Recognition of Veg protein by an antibody Fv

A site built from short strands, an exposed loop and the side of a helix poses a mixed chemical problem. A binder must cover aromatic and aliphatic side chains while satisfying the amides, hydroxyls and backbone groups that lie among them. Here the site belonged to Veg protein from the Terrabacteria group, and the binder was an antibody Fv. All structures and effects on binding described here were inferred by computation, and none was observed experimentally.

Target sequence: MIEKIKNNLKEHLGEEVKIVFNSGRNRVEEYNAIITQMYNFVFVVKLIDGVNETKSFTYSDILTQTVEIQYQQK

Starting design: VH: EVQLVESGGGVVQPGGSLRLSCAASGFTLNNYFMHWVRQAPGKGLEWVSVIFGGSDSAYYADSVKGRFSISRDDSKNSLYLQMNSLRTEDTALYYCAKDLHDPSIDDGEAYTALDVWGQGTTVTVSS VL: QSVLTQPPSASGTPGQRVTISCSGSSSNIGSYYVNWYQQLPGTAPKLLIYSNNKRPSGVPDRFSGSKSGTSASLAISGLQSEDEADYYCAAEDDDIPYVFGGGTKLTVL

Folding the sequences together gives this model.
Amino acid sequence: MIEKIKNNLKEHLGEEVKIVFNSGRNRVEEYNAIITQMYNFVFVVKLIDGVNETKSFTYSDILTQTVEIQYQQK
Amino acid sequence: EVQLVESGGGVVQPGGSLRLSCAASGFTLNNYFMHWVRQAPGKGLEWVSVIFGGSDSAYYADSVKGRFSISRDDSKNSLYLQMNSLRTEDTALYYCAKDLHDPSIDDGEAYTALDVWGQGTTVTVSS
Amino acid sequence: QSVLTQPPSASGTPGQRVTISCSGSSSNIGSYYVNWYQQLPGTAPKLLIYSNNKRPSGVPDRFSGSKSGTSASLAISGLQSEDEADYYCAAEDDDIPYVFGGGTKLTVL
């Protein structure tokens, strides 16, 4: 489960993705970002519209659907 | 000029609580992964917790999970460790430490290396 | 028992070369970079080696690191009395975000 998530993210390193973050209490945030780094428990994205702004998410956040990654078609 | 200073240690009874603080200067704390590492008297280093830069996501050692909470306050450029339900085995010198890599400007290599440490703050849990 | 195993002690005389071993598994040293920390008596740890074999600015070139399979080694050549310290290896792990070895106390005779 986590390994499949890691492999999928690894295939899209450096690519533009859309990130949907479900922060709870019916709050949903969306980001256009590039996946730049992967650590053992966390990955890092760089926001396209932010000046040097980055965010980190855990692989567990994807597993629990707190975070959804929408890959670009192709 | 890059500096970390811990505070908030003290003597507390088992089951008590303490909040440790770590004030950062010379860098923007929120840009980096920040860690707590502890060292019991006469013992080795034990990793305790990490909070990731640009995120509220955190991980904990199994020995403290559910009892400790790591956080930061960007307006004060400070890191915190809230310690609840303290046990005698939590007695240690607690260090905060900065990860070497700045994810906002560094390229691809993404491995933890703790390049700046504070002096530590002592926590004693005794009845 | 520590996830990363180090000898509890090592010793040498000034000018000697000493090595400190760090033994792990495929879930840590076999998959991730190894770091070394030096802790002088009464002080905070200091990053000595990162990414297996790289030295931060200010660390003398007589300190070197290497990694083979699931083991790593710190070598100190031209041993000096100020090298008397505790040395810790560390790495990321598949199950724990970061782990330290048990530490090696180096005595300079």

Residues are numbered sequentially along each chain, and those without a heavy-chain or light-chain label belong to the target. In the starting model, heavy-chain F33, F52 and Y59 covered Y39, F41, V42 and T58. CDR-H2 also met the strand at S56, CDR-H3 lay over Q37, Y39 and V44, and the light chain gathered around N40. Each round made one substitution in the current lead, initially the starting design, and was judged against it.

The first round, heavy-chain G54E in CDR-H2, was predicted to be neutral. The glycine had only grazed T54, K55 and S56. The glutamate variant could not be placed with confidence, so its contacts were uncertain, and it was not kept.

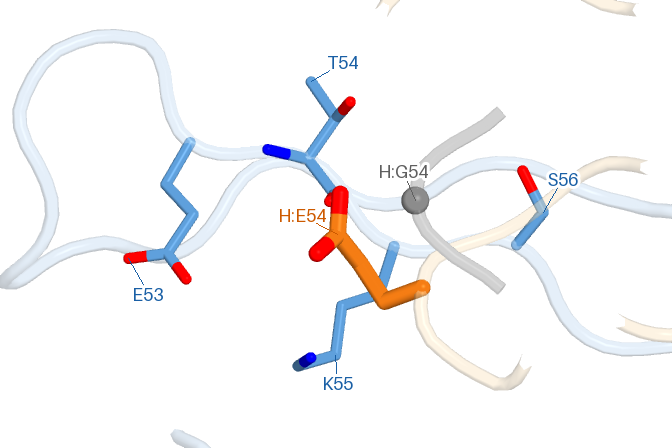
Heavy-chain G54E laid onto the earlier design's pose near T54, K55 and S56, with the old side chain gray, the new one orange and target residues blue. Only one of the repeated predictions is pictured each time, with dashes for its possible hydrogen bonds; the text goes by what most predictions agree on, which may be fewer bonds.

With light-chain E92D in CDR-L3, predicted affinity increased. Both acids rested against N40, and the new contacts arose elsewhere: heavy-chain D99 hydrogen-bonded to Y39, and the backbones of heavy-chain P103 and G108 to T36. The shorter side chain may have let the Fv settle differently, although the local contact did not explain the gain. This variant became the current lead.

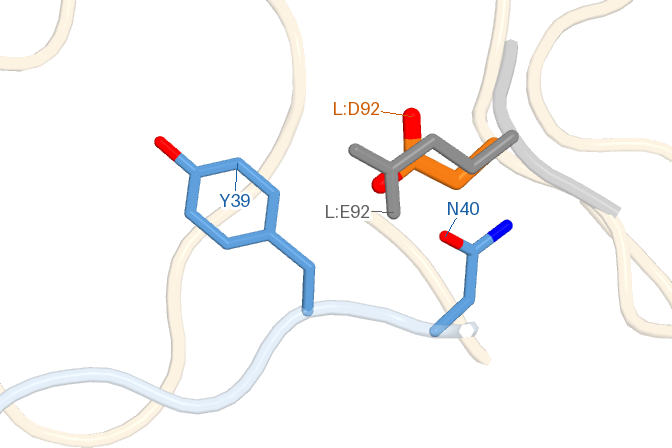
Light-chain E92D beside Y39 and N40.

Heavy-chain S55Y in CDR-H2 scored below the current lead and was dropped. Serine had sat against S56, whereas tyrosine reached F21 and F57, and heavy-chain F33 came to touch S56. Aromatic packing is often favorable, but here the large ring perhaps disturbed the loop's close approach to the strand.

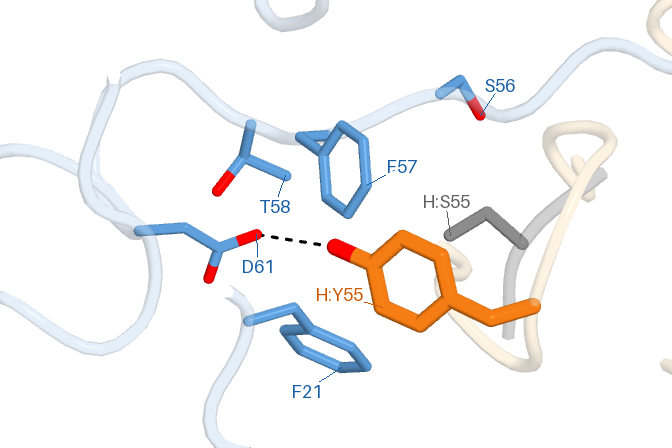
Heavy-chain S55Y with F21, S56, F57, T58 and D61.

Heavy-chain D102S in CDR-H3 weakened the modelled interaction. The backbone hydrogen bond to Q37 survived, but heavy-chain G108 lost its bond to T36 and heavy-chain S55 left S56. The aspartate, which was retained, may have helped shape the loop.

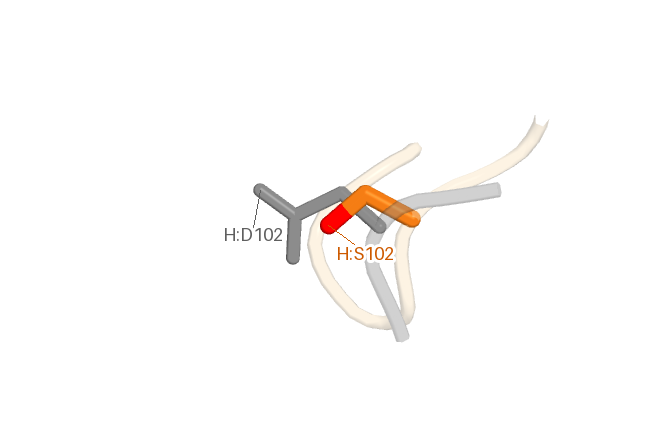
Heavy-chain D102S, with no target residue close enough to be drawn.

Light-chain I96Q in CDR-L3 left predicted affinity about the same. Both side chains merely brushed N40 and F41, which probably explains why a polar group could replace a hydrophobic one. The current lead kept isoleucine.

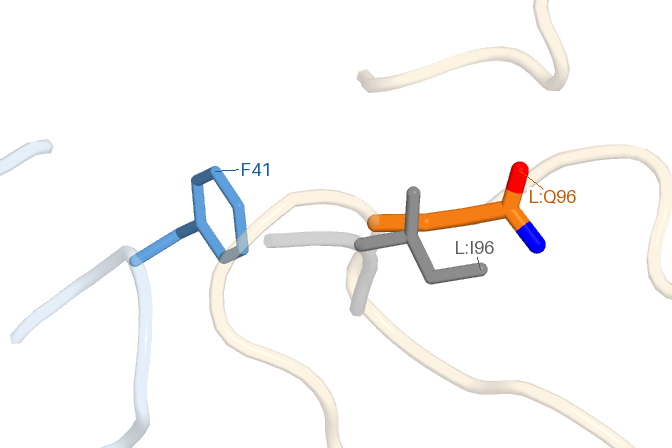
Light-chain I96Q near F41.

At the neighboring position, light-chain P97E was predicted to be strongly deleterious. Proline had lain against F41 while its backbone hydrogen-bonded to N40, and the discarded variant had no reliable pose. A flexible, charged side chain was presumably a poor substitute for a rigid, nonpolar ring beside phenylalanine.

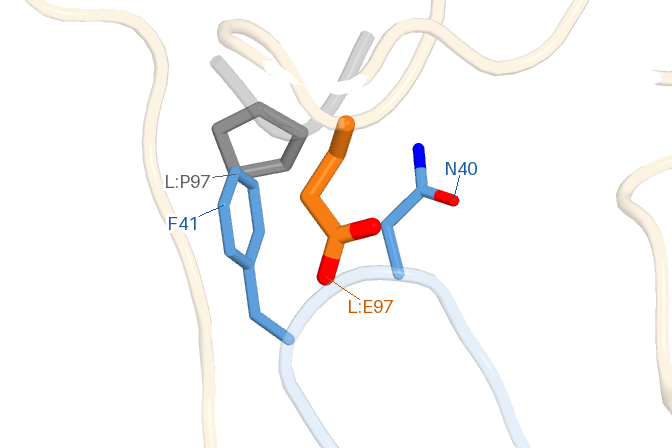
Light-chain P97E with N40 and F41.

Predicted affinity decreased with heavy-chain Y111F in CDR-H3, so tyrosine stayed. Either ring made only marginal contact with Y39. Yet without the hydroxyl, heavy-chain P103 lost its bond to T36, and heavy-chain F33 replaced heavy-chain S55 against S56. These distant shifts suggested an indirect role for the tyrosine.

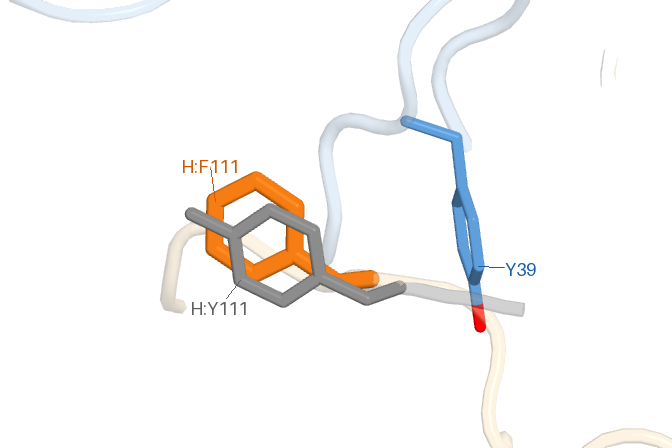
Heavy-chain Y111F near Y39.

Heavy-chain A110S, also in CDR-H3, scored level with the current lead and was not adopted. Serine preserved the backbone hydrogen bond with M38 and the packing on Y39, though packing on Q37 and the bond from heavy-chain P103 to T36 disappeared. Either small residue apparently let the backbone approach the strand.

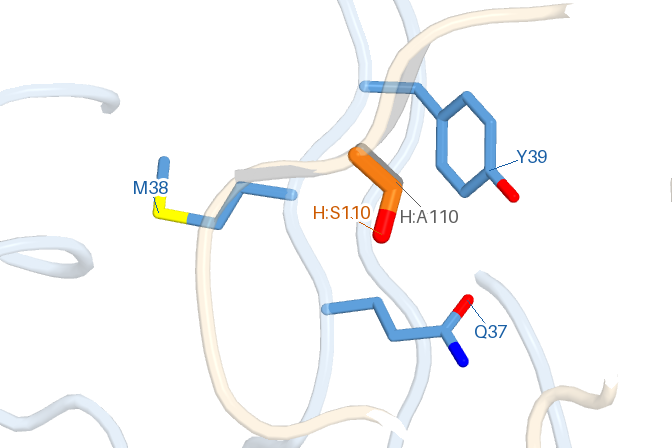
Heavy-chain A110S against Q37, M38 and Y39.

Heavy-chain G54S made no appreciable difference to the modelled interaction. Serine added a hydrogen bond to the backbone of T54, where glycine had hardly made contact. An exposed hydrogen bond often does little more than replace one with water, which may have applied here. Glycine remained.

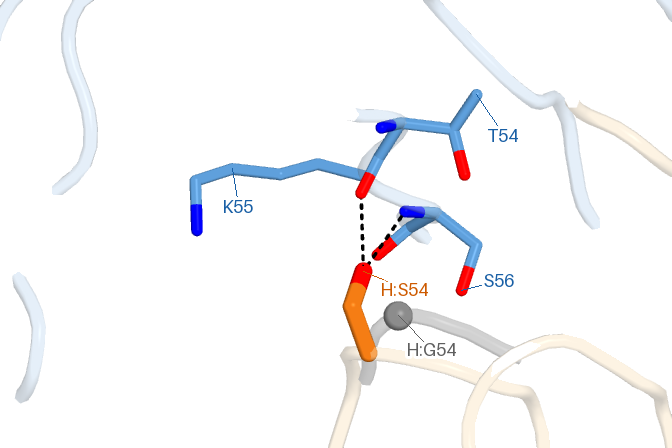
Heavy-chain G54S beside T54, K55 and S56.

Heavy-chain E109L in CDR-H3 was predicted to be beneficial and gave the new current lead. It exchanged a salt bridge with K10, on the helix, for packing against M38. A surface ion pair must repay the cost of stripping water from its charges, and covering the methionine with a nonpolar side chain was plausibly worth more.

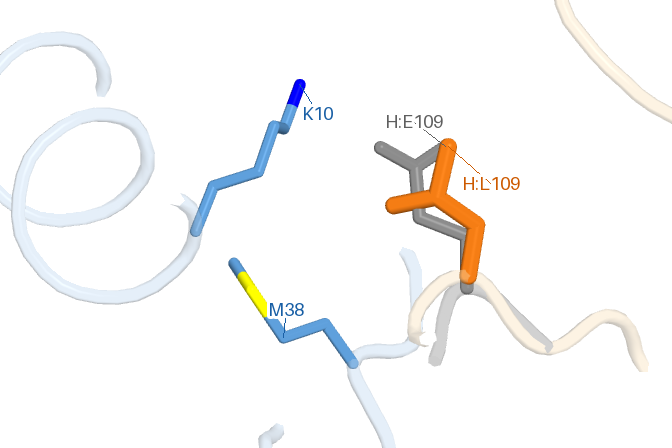
Heavy-chain E109L with K10 and M38.

When heavy-chain L109W followed, predicted affinity held steady. Tryptophan kept M38 and extended to K6 and K10, while the backbone of heavy-chain D107 bonded to K10. However, backbone hydrogen bonds from heavy-chain D102 to Q37 and heavy-chain G108 to M38 were lost. Gains on the helix seemed to offset losses along the strand, and leucine was kept.

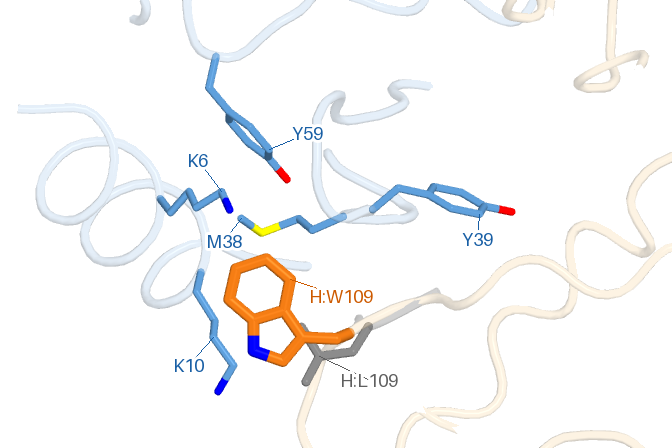
Heavy-chain L109W with K6, K10, M38 and Y39.

Heavy-chain S57H in CDR-H2 made the modelled interaction weaker and was set aside. Serine had scarcely reached T58 and D61, whereas histidine pressed against T58, and heavy-chain S55 gained a hydrogen bond to S56. These added contacts did not account for the decline.

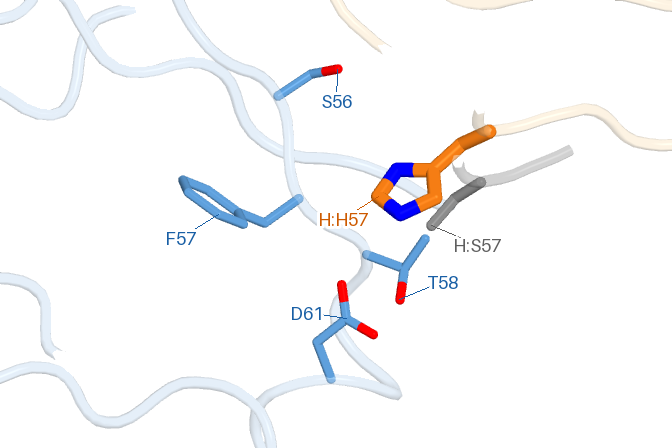
Heavy-chain S57H near S56, F57, T58 and D61.

Heavy-chain Y111L scored far below the current lead and was not carried forward. The tyrosine's slight contact with Y39 gave way to a complex whose arrangement was uncertain. Taken with the phenylalanine result, this suggested that both ring and hydroxyl mattered, perhaps by supporting CDR-H3.

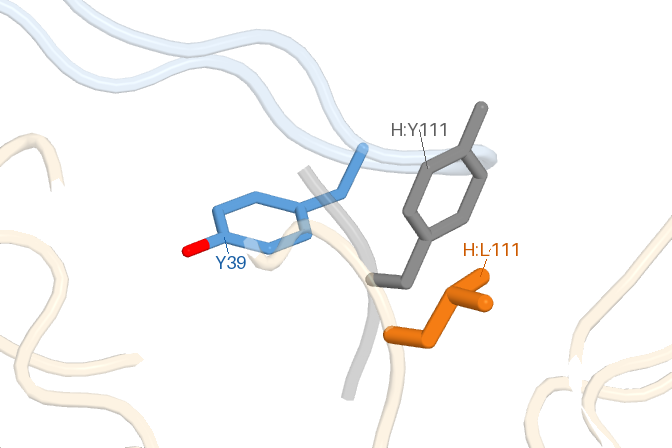
Heavy-chain Y111L near Y39.

With heavy-chain H101N in CDR-H3, the modelled interaction became stronger. Histidine had hydrogen-bonded to Q37 and Y39 and leaned on V44, and asparagine kept only the bond to Y39. Around it, heavy-chain D99 now packed against Y39, heavy-chain P103 against Q37 and heavy-chain L109 against L13. The smaller polar residue may have allowed the loop to seat more closely. The variant took over as the current lead.

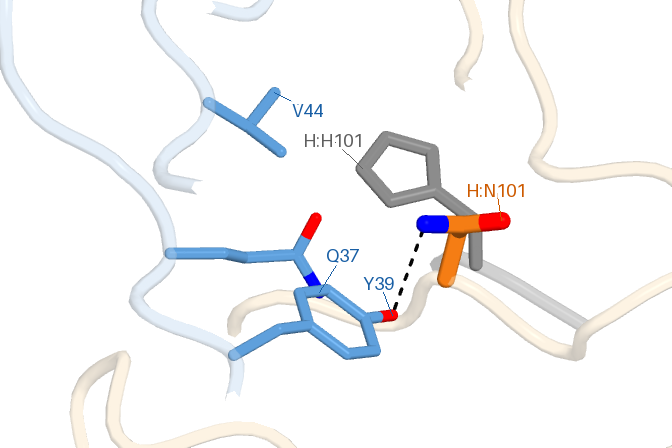
Heavy-chain H101N with Q37, Y39 and V44.

Heavy-chain G53A in CDR-H2 increased predicted affinity and was incorporated into the current lead. Alanine kept glycine's hydrogen bond to S56 and added a backbone-to-backbone bond with the same residue. Heavy-chain G54 lost its own such bond, and heavy-chain D99 no longer packed against Y39. Because alanine restricts backbone freedom, it may have favored a loop shape suited to the strand.

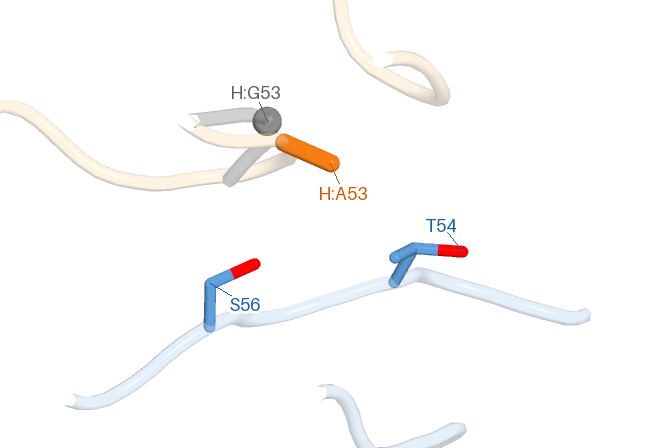
Heavy-chain G53A beside T54 and S56.

Heavy-chain F33L in CDR-H1 was predicted to be deleterious. Phenylalanine had spanned Y39, V42 and V44, but leucine reached only Y39. Heavy-chain F52, D99 and N101 gained contacts, while CDR-H3 lost packing on Q37 and L13 and a backbone bond to M38. The broad ring probably filled this hydrophobic patch better, and it was retained.

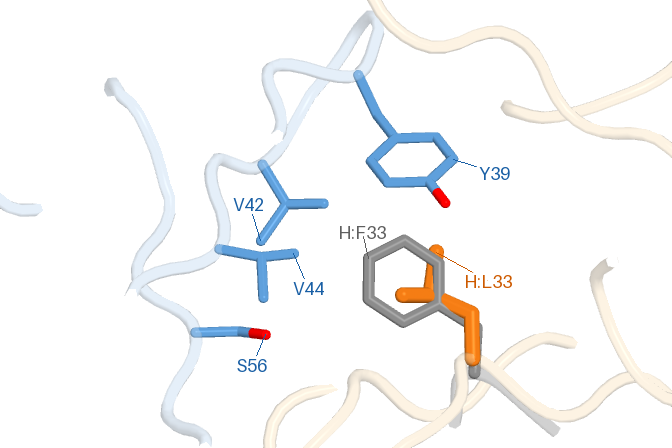
Heavy-chain F33L over Y39, V42, V44 and S56.

Light-chain P97T caused a large decrease in predicted affinity and was not kept. Threonine only skimmed N40 and F41, giving up proline's hydrogen bond and packing. Heavy-chain N31 gained contact with T54 and heavy-chain D107 with K10, but heavy-chain S55, G108 and L109 lost contacts with S56, M38 and K10, respectively. As with glutamate, the loss of proline's shape and rigidity was a likely cause.

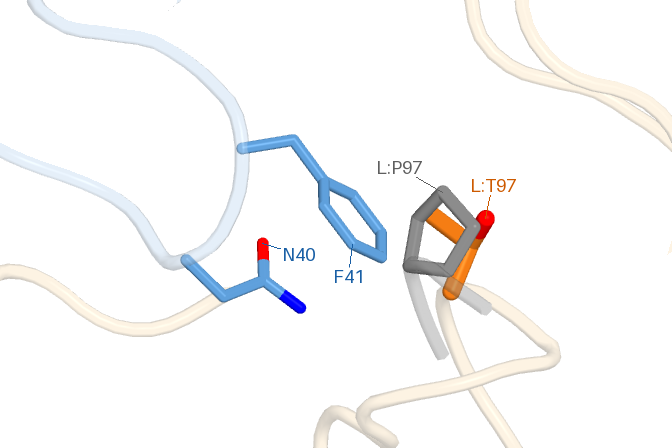
Light-chain P97T with N40 and F41.

The best design combined light-chain E92D with heavy-chain E109L, H101N and G53A. In the predictions it scored far above the starting design and formed a confidently modelled interface.

Final design: VH: EVQLVESGGGVVQPGGSLRLSCAASGFTLNNYFMHWVRQAPGKGLEWVSVIFAGSDSAYYADSVKGRFSISRDDSKNSLYLQMNSLRTEDTALYYCAKDLNDPSIDDGLAYTALDVWGQGTTVTVSS VL: QSVLTQPPSASGTPGQRVTISCSGSSSNIGSYYVNWYQQLPGTAPKLLIYSNNKRPSGVPDRFSGSKSGTSASLAISGLQSEDEADYYCAADDDDIPYVFGGGTKLTVL

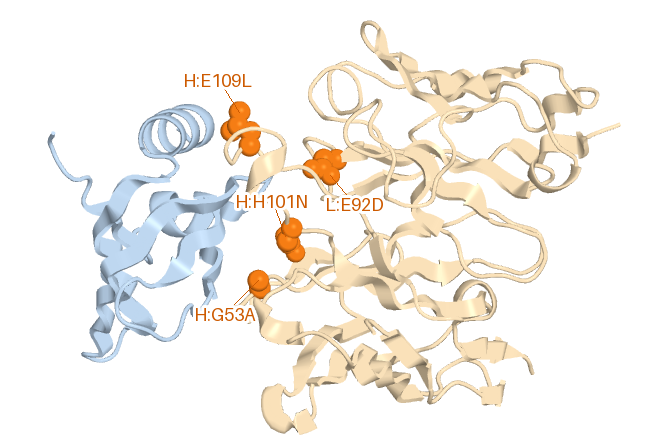
The whole final complex, with the target pale blue, the binder pale orange and side chains that differ from the start shown as orange spheres.

The predictions favored a binder that enclosed the target's Y39 to F41 loop and paired its backbone with the strands at M38 and S56. The patch of Y39, V42 and V44 was best served by an aromatic ring at heavy-chain 33. Around N40 and F41, the models preferred proline at light-chain 97 and the shorter acid at light-chain 92, with light-chain Y32 and D93 and heavy-chain Y59 completing the enclosure. The surface of K10, L13 and M38 suited a hydrophobic residue at heavy-chain 109, where leucine sufficed.

Along the strands, the predictions favored compact side chains: asparagine at heavy-chain 101, alanine or serine at 110, alanine at 53, and serine at 55 and 57. They argued against bulky rings at heavy-chain 55 and 57, against shrinking heavy-chain F33, and against replacing light-chain P97 or heavy-chain D102 and Y111, even though the side chains of the latter two made little direct contact with the target.